# Substitutions in a minibinder against a DUF4303 protein

The target is a DUF4303 domain-containing protein from Paenibacillaceae, or possibly one domain of it: MYFVTDEHKNNFEMLVEFYKAEQDSEYKSACYVLALPEIYNKVNGKFGERPFDWMYKFEEKEIVEEDFWTKEKRVVIDRIYELDENGEELESQAYGYLSSGYRKIVQLAQNLFNSSNEFNLCDALGTWGDDLFQVYQQAVLLRTKRQES

The starting design is a 65-residue minibinder: VPFPLSEYPNPPLRLSVRRAQEAAREFVARGELTDDEIVDYLVRRGLSRTDARFAVELARAERAQ

The predicted pose of the binder on its target:
């Protein structure tokens, strides 16, 4: 498996464990890209329940949650996302500080994960040097289950 | 044309796991969308396709009780 550095590999192993992604190609390809040191360090432990929630600006708020089965109530922390005037989520600072190449590799990873965003590969290819191009190829292999052990 | 989000309760653009489960329960209860259409809604709100299908399956199992 291609890694840009040993740090990239170590971050990948931690994210795969965090998301229980070893047998899940959707999460595994996301973990691989998000493990890149430039991305991983900017996210700085703010990975949410879903791999791309960190891309958006939020605040945390205590809410009362009732268990569906037992009807017991508890206080939990919820993320409340900020919206612009069009009702779209605002970018986080971490995402906003990424270079164009790293923003495009994150957009690729999001598209591989669940196809929720439009993605123009040709535009992205123009922003990637040799290292990020190899990351792109490896992420696709993981998503398609063509990376054998 | 995608299904209109304004017709469905609590259509936040980014869903927590809890809110995704609540949305799945509501869509299943209304009976107006296929499972695939509900999955597409949840995916657009941040879930993997696998997690979105599980949320729909769980909501159907809960309703069948």
């Amino acid at each position: 498996m291609y890694f840009v550095t040993d740090e990239h590999k170590n971050n990948f192993e931690m994210l795969v464990e965090f998301y229980k992604a070893e047998q899940d190609s959707e999460y595994k390809s996301a973990c691989y890209v998000l493990a890149l040191p430039e991305i991983y360090n900017k996210v700085n432990g703010k990975f949410g329940e879903r791999p791309f929630d960190w891309m958006y600006k939020f605040e945390e708020k205590e809410i009362v949650e009732e268990d569906f089965w037992t009807k017991e109530k508890r206080v939990v922390i919820d993320r409340i996302y900020e919206l612009d005037e069009n009702g779209e989520e605002l970018e986080s600072q971490a995402y906003g500080y990424l270079s164009s190449g790293y923003r495009k590799i994150v957009q690729l990873a999001q598209n591989l994960f669940n196809s929720s965003n439009e993605f123009n590969l040709c535009d992205a290819l123009g922003t990637w040097g040799d290292d990020l191009f190899q990351v792109y190829q490896q992420a696709v292999l993981l998503r398609t289950k063509r990376q054998e052990s | 044309v995608p299904f209109p989000l304004s017709e469905y309760p609590n259509p936040p653009l980014r869903l927590s796991v809890r809110r995704a489960q609540e949305a799945a329960r509501e869509f299943v209860a209304r009976g107006e969308l296929t499972d695939d259409e509900i999955v597409d809604y949840l995916v657009r709100r941040g879930l993997s396709r696998t997690d979105a299908r599980f949320a729909v399956e769980l909501a159907r199992a809960e309703r069948a009780q």

The site mixes charged, polar and aromatic side chains. The binder's stretch from Val43 to Asp51, which links its second and third helices, meets target Glu26, Tyr27, Arg50 and the loop from Phe113 to Ser115. Its first helix faces the acidic target residues Glu49, Glu65 and Asp78, while its C-terminal end rests on target Phe68 and Trp69.

All structures and binding outcomes here are predictions, with no experiment behind them. Each step alters the binder and compares it with the baseline, the best design so far. Substitutions carry forward only when a variant becomes the new baseline.

Step 1. Tyrosine in place of both Arg44 and Ser48 vs. the baseline: weaker predicted binding. Binder Ser48 sits against target Glu26 and Phe113, while binder Arg44 only grazes target Ser116. A large ring may not fit where the serine does, but the variant cannot be placed reliably on the target, and neither substitution can be singled out.

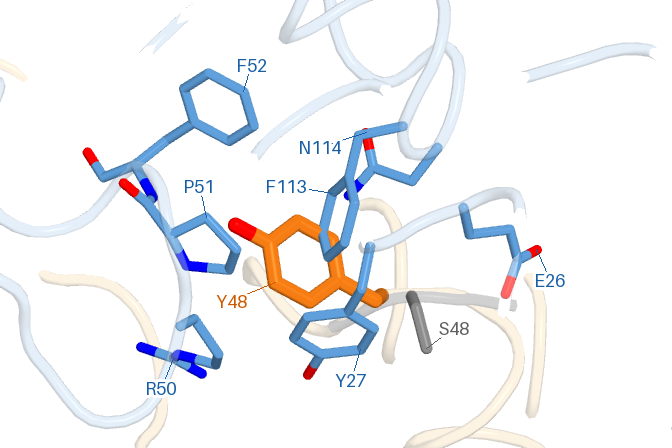
Tyrosine (new side chain, orange) in place of Ser48 (old, gray), laid onto the earlier pose, with target residues (blue) including Glu26, Tyr27 and Phe113. The close-ups each come from a single predicted structure, whose polar contacts are dashed; the text counts only contacts that most of the models share.

Step 2. Put simply, tyrosine in place of Leu47 is predicted to make this binder stick much more tightly. Both versions of this loop residue lie against target Arg50 and make a backbone hydrogen bond to target Asn114. An aromatic ring may offer arginine's flat, charged group a better partner than leucine does. The binder also shifts, and its Leu13 leaves target Glu88 and Glu89. This variant becomes the baseline.

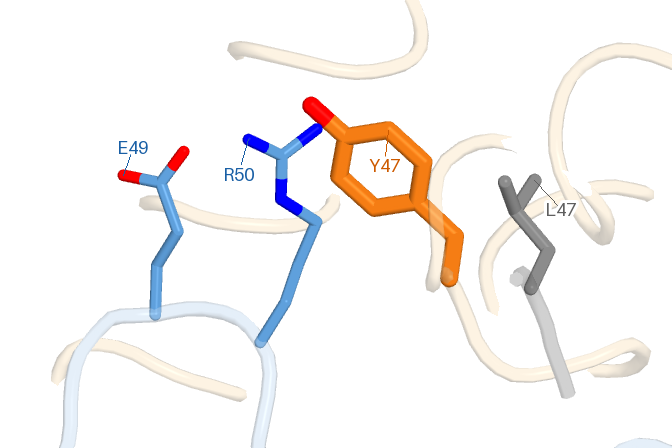
Tyrosine in place of Leu47, with target Glu49 and Arg50.

Step 3. In the model, serine in place of Gly46 renders the binder less sticky toward the target. Either residue only brushes the target around Arg50, Phe113 and Asn114, although the pose moves. Glycine allows backbone angles that other residues find costly, so the binder's loop may need it to turn comfortably.

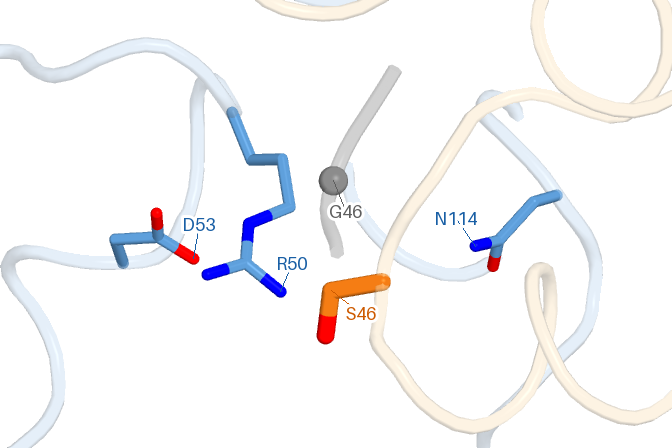
Serine in place of Gly46, with target Arg50, Asp53 and Asn114.

Step 4. Leucine in place of Tyr8 and glutamate in place of Asp40 vs. the baseline: stronger predicted binding. Neither position keeps a consistent contact with the target, before or after. The pose adjusts and binder Arg49 settles against target Asn114, but the contacts do not explain how either substitution helps. Both carry forward in the new baseline.

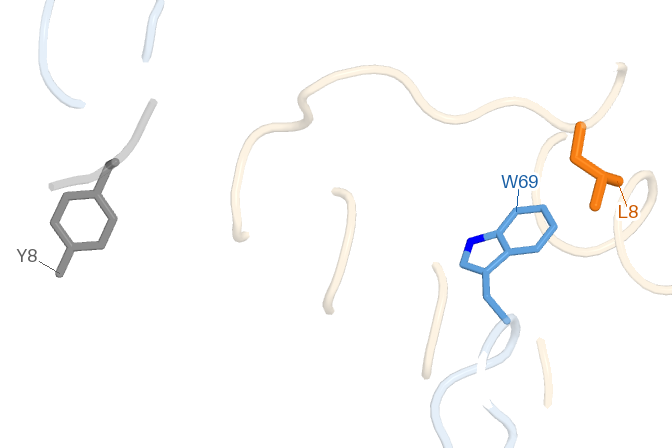
Leucine in place of Tyr8, with the old binder laid onto the new pose and target Trp69 drawn.

Step 5. Isoleucine in place of Leu8, together with asparagine in place of Arg14, is expected to make the binder stick less tightly. In the current pose, binder Arg14 hydrogen-bonds to the backbone of target Tyr19 and Lys20, forms a salt bridge with target Asp24 and leans on target Tyr27. The shorter, neutral asparagine keeps none of this. That loss is the likelier cause, since position 8 stays off the interface, though the two are not tested separately.

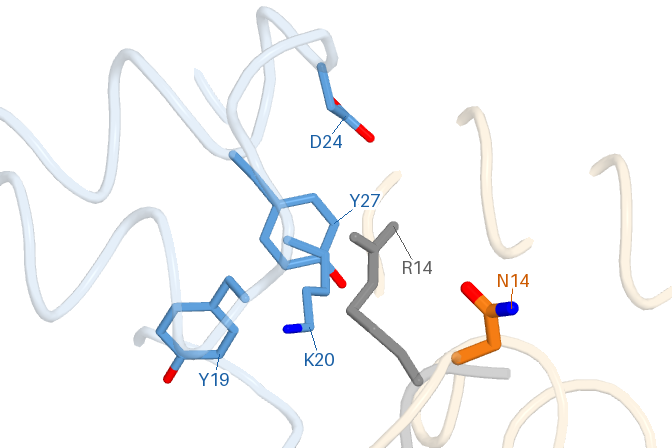
Asparagine in place of Arg14, with target Tyr19, Lys20, Asp24 and Tyr27.

Step 6. As computed, valine in place of Glu22 leaves the binder about as sticky as before. The glutamate, on the first helix, has no lasting partner, whereas valine touches target Glu65. Binder Arg19 gains a salt bridge to that same residue, but binder Arg18 comes near the like charge of target Arg74. These effects may cancel, and the baseline stays.

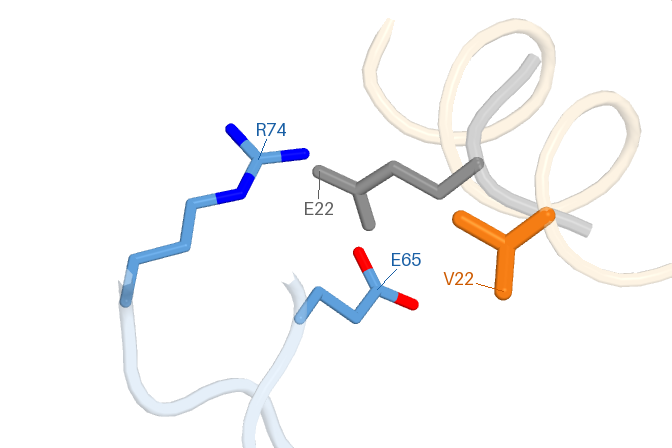
Valine in place of Glu22, with target Glu65 and Arg74.

Step 7. Phenylalanine in place of Arg44 and tryptophan in place of Glu62 vs. the baseline: weaker modelled binding. The tryptophan finds target Phe68, but position 44 loses its faint touch on target Tyr81. The binder shifts, and its Arg49 no longer nestles against target Asn114. A new aromatic contact does not guarantee a better interface, and either substitution could be responsible.

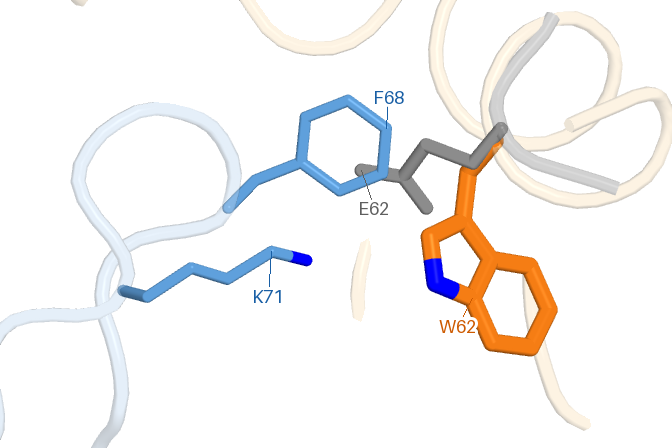
Tryptophan in place of Glu62, with the old binder laid onto the new pose and target Phe68 and Lys71 drawn.

Step 8. Put simply, serine in place of Gly46 plus tryptophan in place of Glu62 is predicted to make this binder stick far less tightly. The serine presses on target Arg50, the tryptophan merely skims target Trp69, and binder Tyr47 loses a hydrogen bond that it makes to target Glu49 in this baseline. A disturbed loop would agree with step 3, although the tryptophan may share the blame.

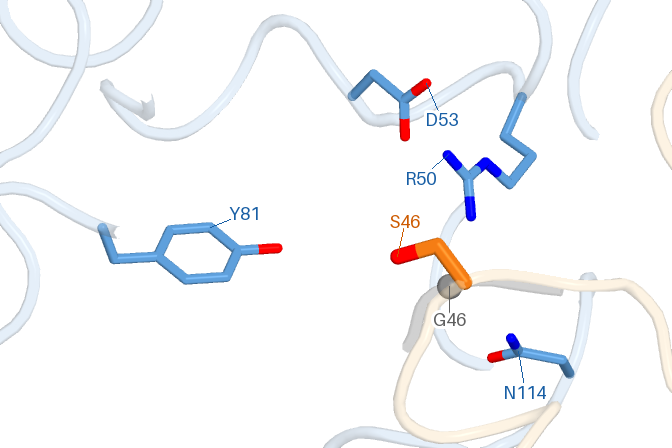
Serine in place of Gly46, with target Arg50, Asp53, Tyr81 and Asn114.

Step 9. In the model, leucine in place of Tyr47 and glutamine in place of Arg49 render the binder much less sticky. It adopts a different pose, in which position 47 loses target Glu49 and Arg50. The glutamine keeps arginine's hydrogen bond to the backbone of target Asn114 and adds a backbone bond to target Glu26, but gives up the bond to target Ser115. Losses at both positions may contribute.

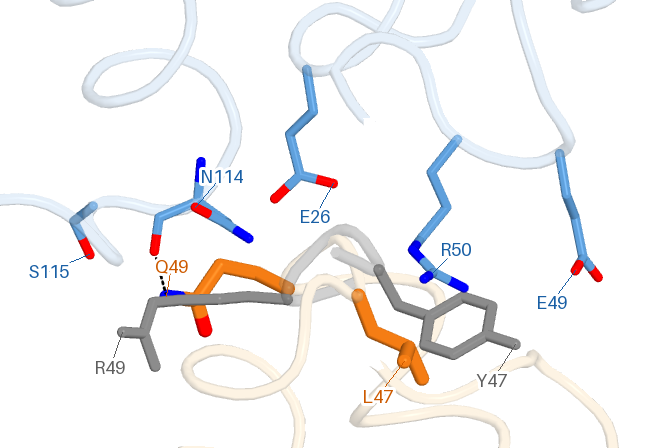
Glutamine in place of Arg49 and leucine in place of Tyr47, with target Glu26, Glu49, Arg50, Asn114 and Ser115.

Step 10. Glutamine in place of Glu22 vs. the baseline: roughly equivalent predicted binding. Like valine, glutamine removes a negative charge and rests against target Glu65. Elsewhere, binder Arg18 gains a salt bridge to target Asp67, while binder Arg14 loses its bond to the backbone of target Lys20. Position 22 appears tolerant, and the baseline is unchanged.

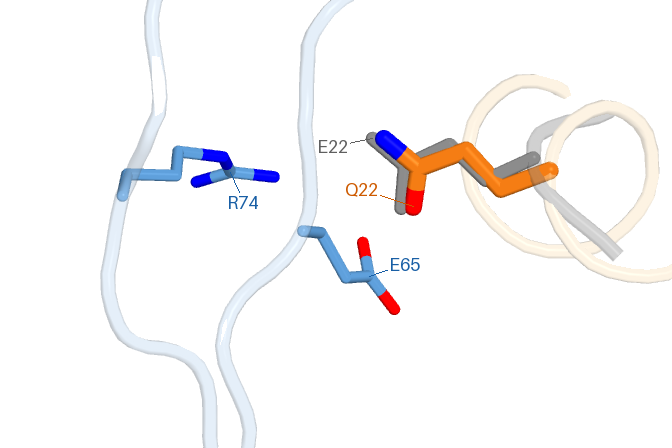
Glutamine in place of Glu22, with target Glu65 and Arg74.

Step 11. Lysine in place of Tyr47 is expected to make the binder hold the target far less tightly. Lysine forms a salt bridge with target Glu49, but it also brings a positive charge beside target Arg50. The pose shifts, and packing against target Asn114 and Ser116 is reduced. Repulsion and the missing ring probably outweigh the new charge pair.

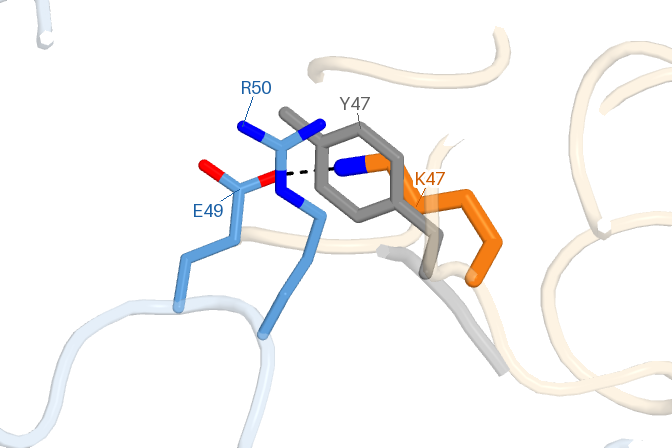
Lysine in place of Tyr47, with target Glu49 and Arg50.

Step 12. As computed, tyrosine in place of Arg45 renders the binder far less sticky toward the target. Binder Arg45 makes a backbone hydrogen bond to target Arg50 and, despite that positive neighbour, a salt bridge with target Asp78. Tyrosine cannot supply the bridge, which may matter, but the variant has no dependable pose in which to check this.

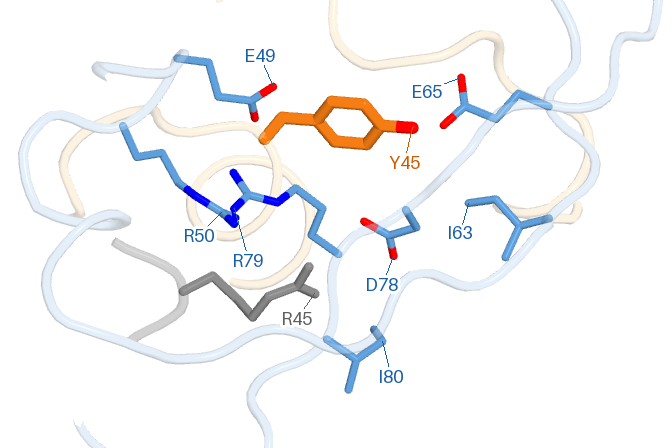
Tyrosine in place of Arg45, laid onto the earlier pose, with target residues including Glu49, Arg50 and Asp78.

Step 13. Leucine in place of Tyr47 vs. the baseline: weaker predicted binding. Leucine retains the contact with target Arg50 and the backbone bond to target Asn114, but the hydrogen bond to target Glu49 disappears and the binder sits differently. This supports the preference seen in step 2. The drop is smaller than in step 9, suggesting that replacing binder Arg49 carries its own cost there.

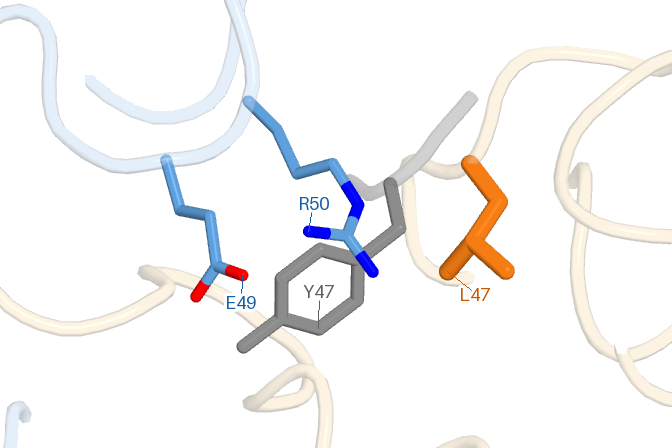
Leucine in place of Tyr47, with target Glu49 and Arg50.

Step 14. Put simply, methionine in place of Val43 is predicted to make this binder stick less tightly. Methionine preserves valine's contacts with target Asn114 but not with target Ser116. Binder Arg49 also loses its hold on target Asn114 and Ser115. The longer side chain may disrupt an arrangement that compact valine supports.

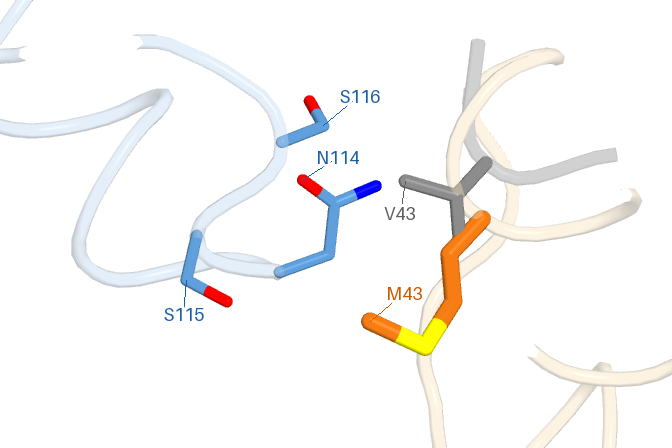
Methionine in place of Val43, with target Asn114, Ser115 and Ser116.

Step 15. In the model, glutamate in place of Leu15 and valine in place of Glu22 render the binder stickier. Binder Glu15 lies against target Glu49, as leucine does, and adds a salt bridge to target Arg74. The valine again meets target Glu65. Since valine alone changes little in step 6, the glutamate probably drives the gain, perhaps with valine's help. Its charge may ease the approach of binder Arg18 and Arg19 to target Arg74. Binder Tyr47 loses its hydrogen bond to target Glu49, so that bond seems dispensable. Both substitutions enter the baseline.

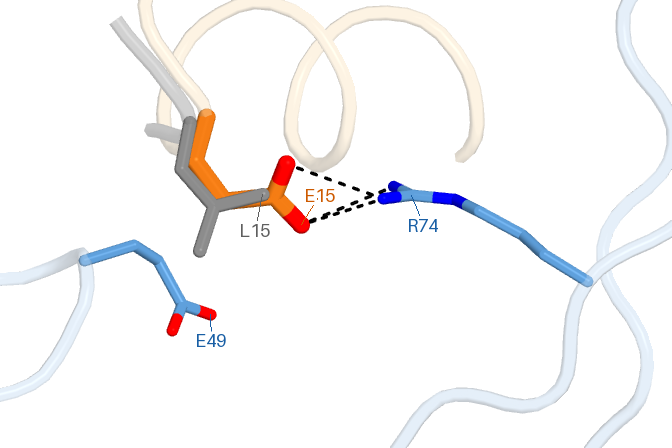
Glutamate in place of Leu15, with target Glu49 and Arg74.

Step 16. Asparagine in place of Thr50 vs. the baseline: about equivalent computed binding. Both residues hydrogen-bond to target Glu26 through backbone and side chain, and asparagine's extra packing there brings no clear benefit. Either small polar residue seems to serve, and the baseline keeps threonine.

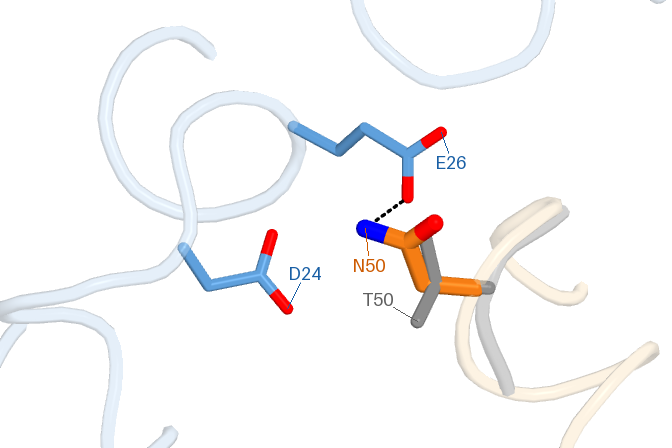
Asparagine in place of Thr50, with target Asp24 and Glu26.

Step 17. Asparagine in place of Arg19, with histidine in place of Tyr47, is expected to make the binder stick less tightly. Binder Arg19 forms salt bridges with target Glu49 and Glu65, lies on target Val76 and bonds to the backbone of target Ile77. Asparagine reaches only target Glu49, and as the pose shifts, binder Glu15 loses its bridge to target Arg74. Histidine keeps tyrosine's contacts, which points toward position 19 without clearing position 47.

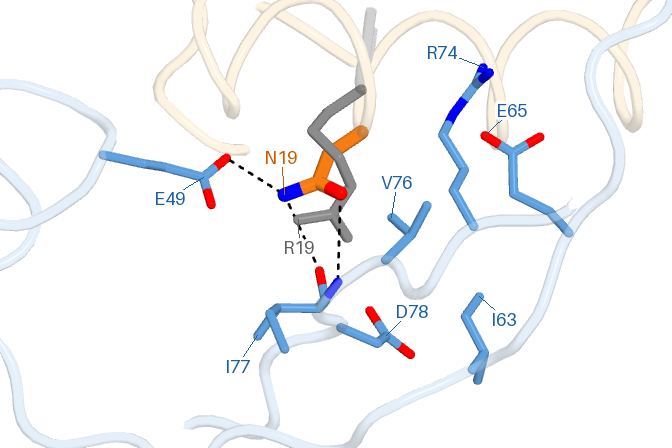
Asparagine in place of Arg19, with target residues including Glu49, Glu65, Arg74, Val76 and Ile77.

Step 18. As modelled, asparagine in place of Ser16 renders the binder much less sticky. It retains serine's hydrogen bond to target Tyr27 and contact with target Glu49, even adding a bond to the latter's backbone. Neighbouring binder Glu15 loses its packing on target Glu49, so the extra bulk may unsettle the helix's fit, but the contacts do not explain so large a drop.

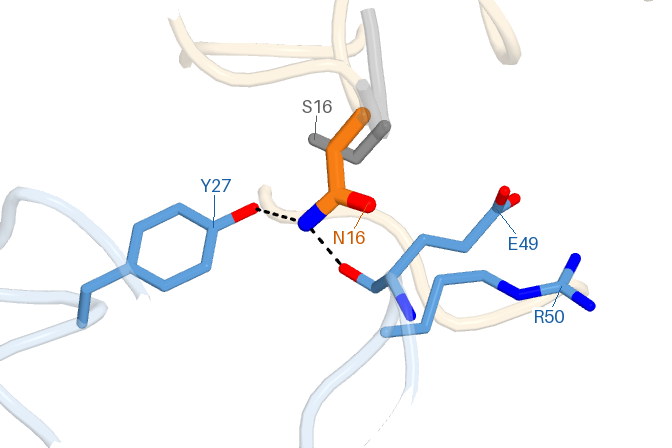
Asparagine in place of Ser16, with target Tyr27, Glu49 and Arg50.

The best design overall is the one from step 15: VPFPLSELPNPPLRESVRRAQVAAREFVARGELTDDEIVEYLVRRGYSRTDARFAVELARAERAQ

It differs from the start by carrying Leu8, Glu15, Val22, Glu40 and Tyr47. Its interface is modelled with confidence, and its predicted binding is far stronger than the starting design's.

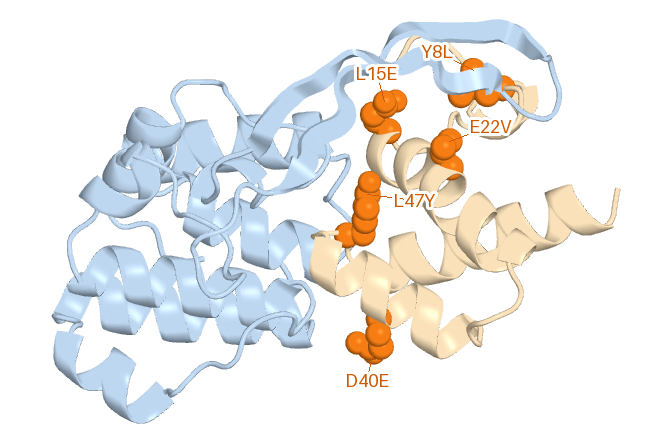
The whole final complex, with the target pale blue, the binder pale orange and the side chains that differ from the start as orange spheres.

For this target, the predictions favor a closely fitted stretch from binder position 43 to 51. Tyrosine is the best residue tried at 47, against target Arg50, with compact valine at 43, arginine at 45 and glycine at 46. Paired substitutions suggest keeping serine at 48, and arginine at 49 for target Asn114 and Ser115. Position 50 accepts threonine or asparagine as a hydrogen-bonding partner for target Glu26.

Around the binder's first helix, they favor a small serine at 16 and, on evidence from paired substitutions, charges matched to their surroundings: arginine at 14 for target Asp24, glutamate at 15 for target Arg74, and arginine at 19 for target Glu49 and Glu65. Position 22 is forgiving. The predictions argue against a positive charge at 47 and extra bulk at 16, 43 or 46, and they give no support to tryptophan at 62, even with target Phe68 and Trp69 nearby.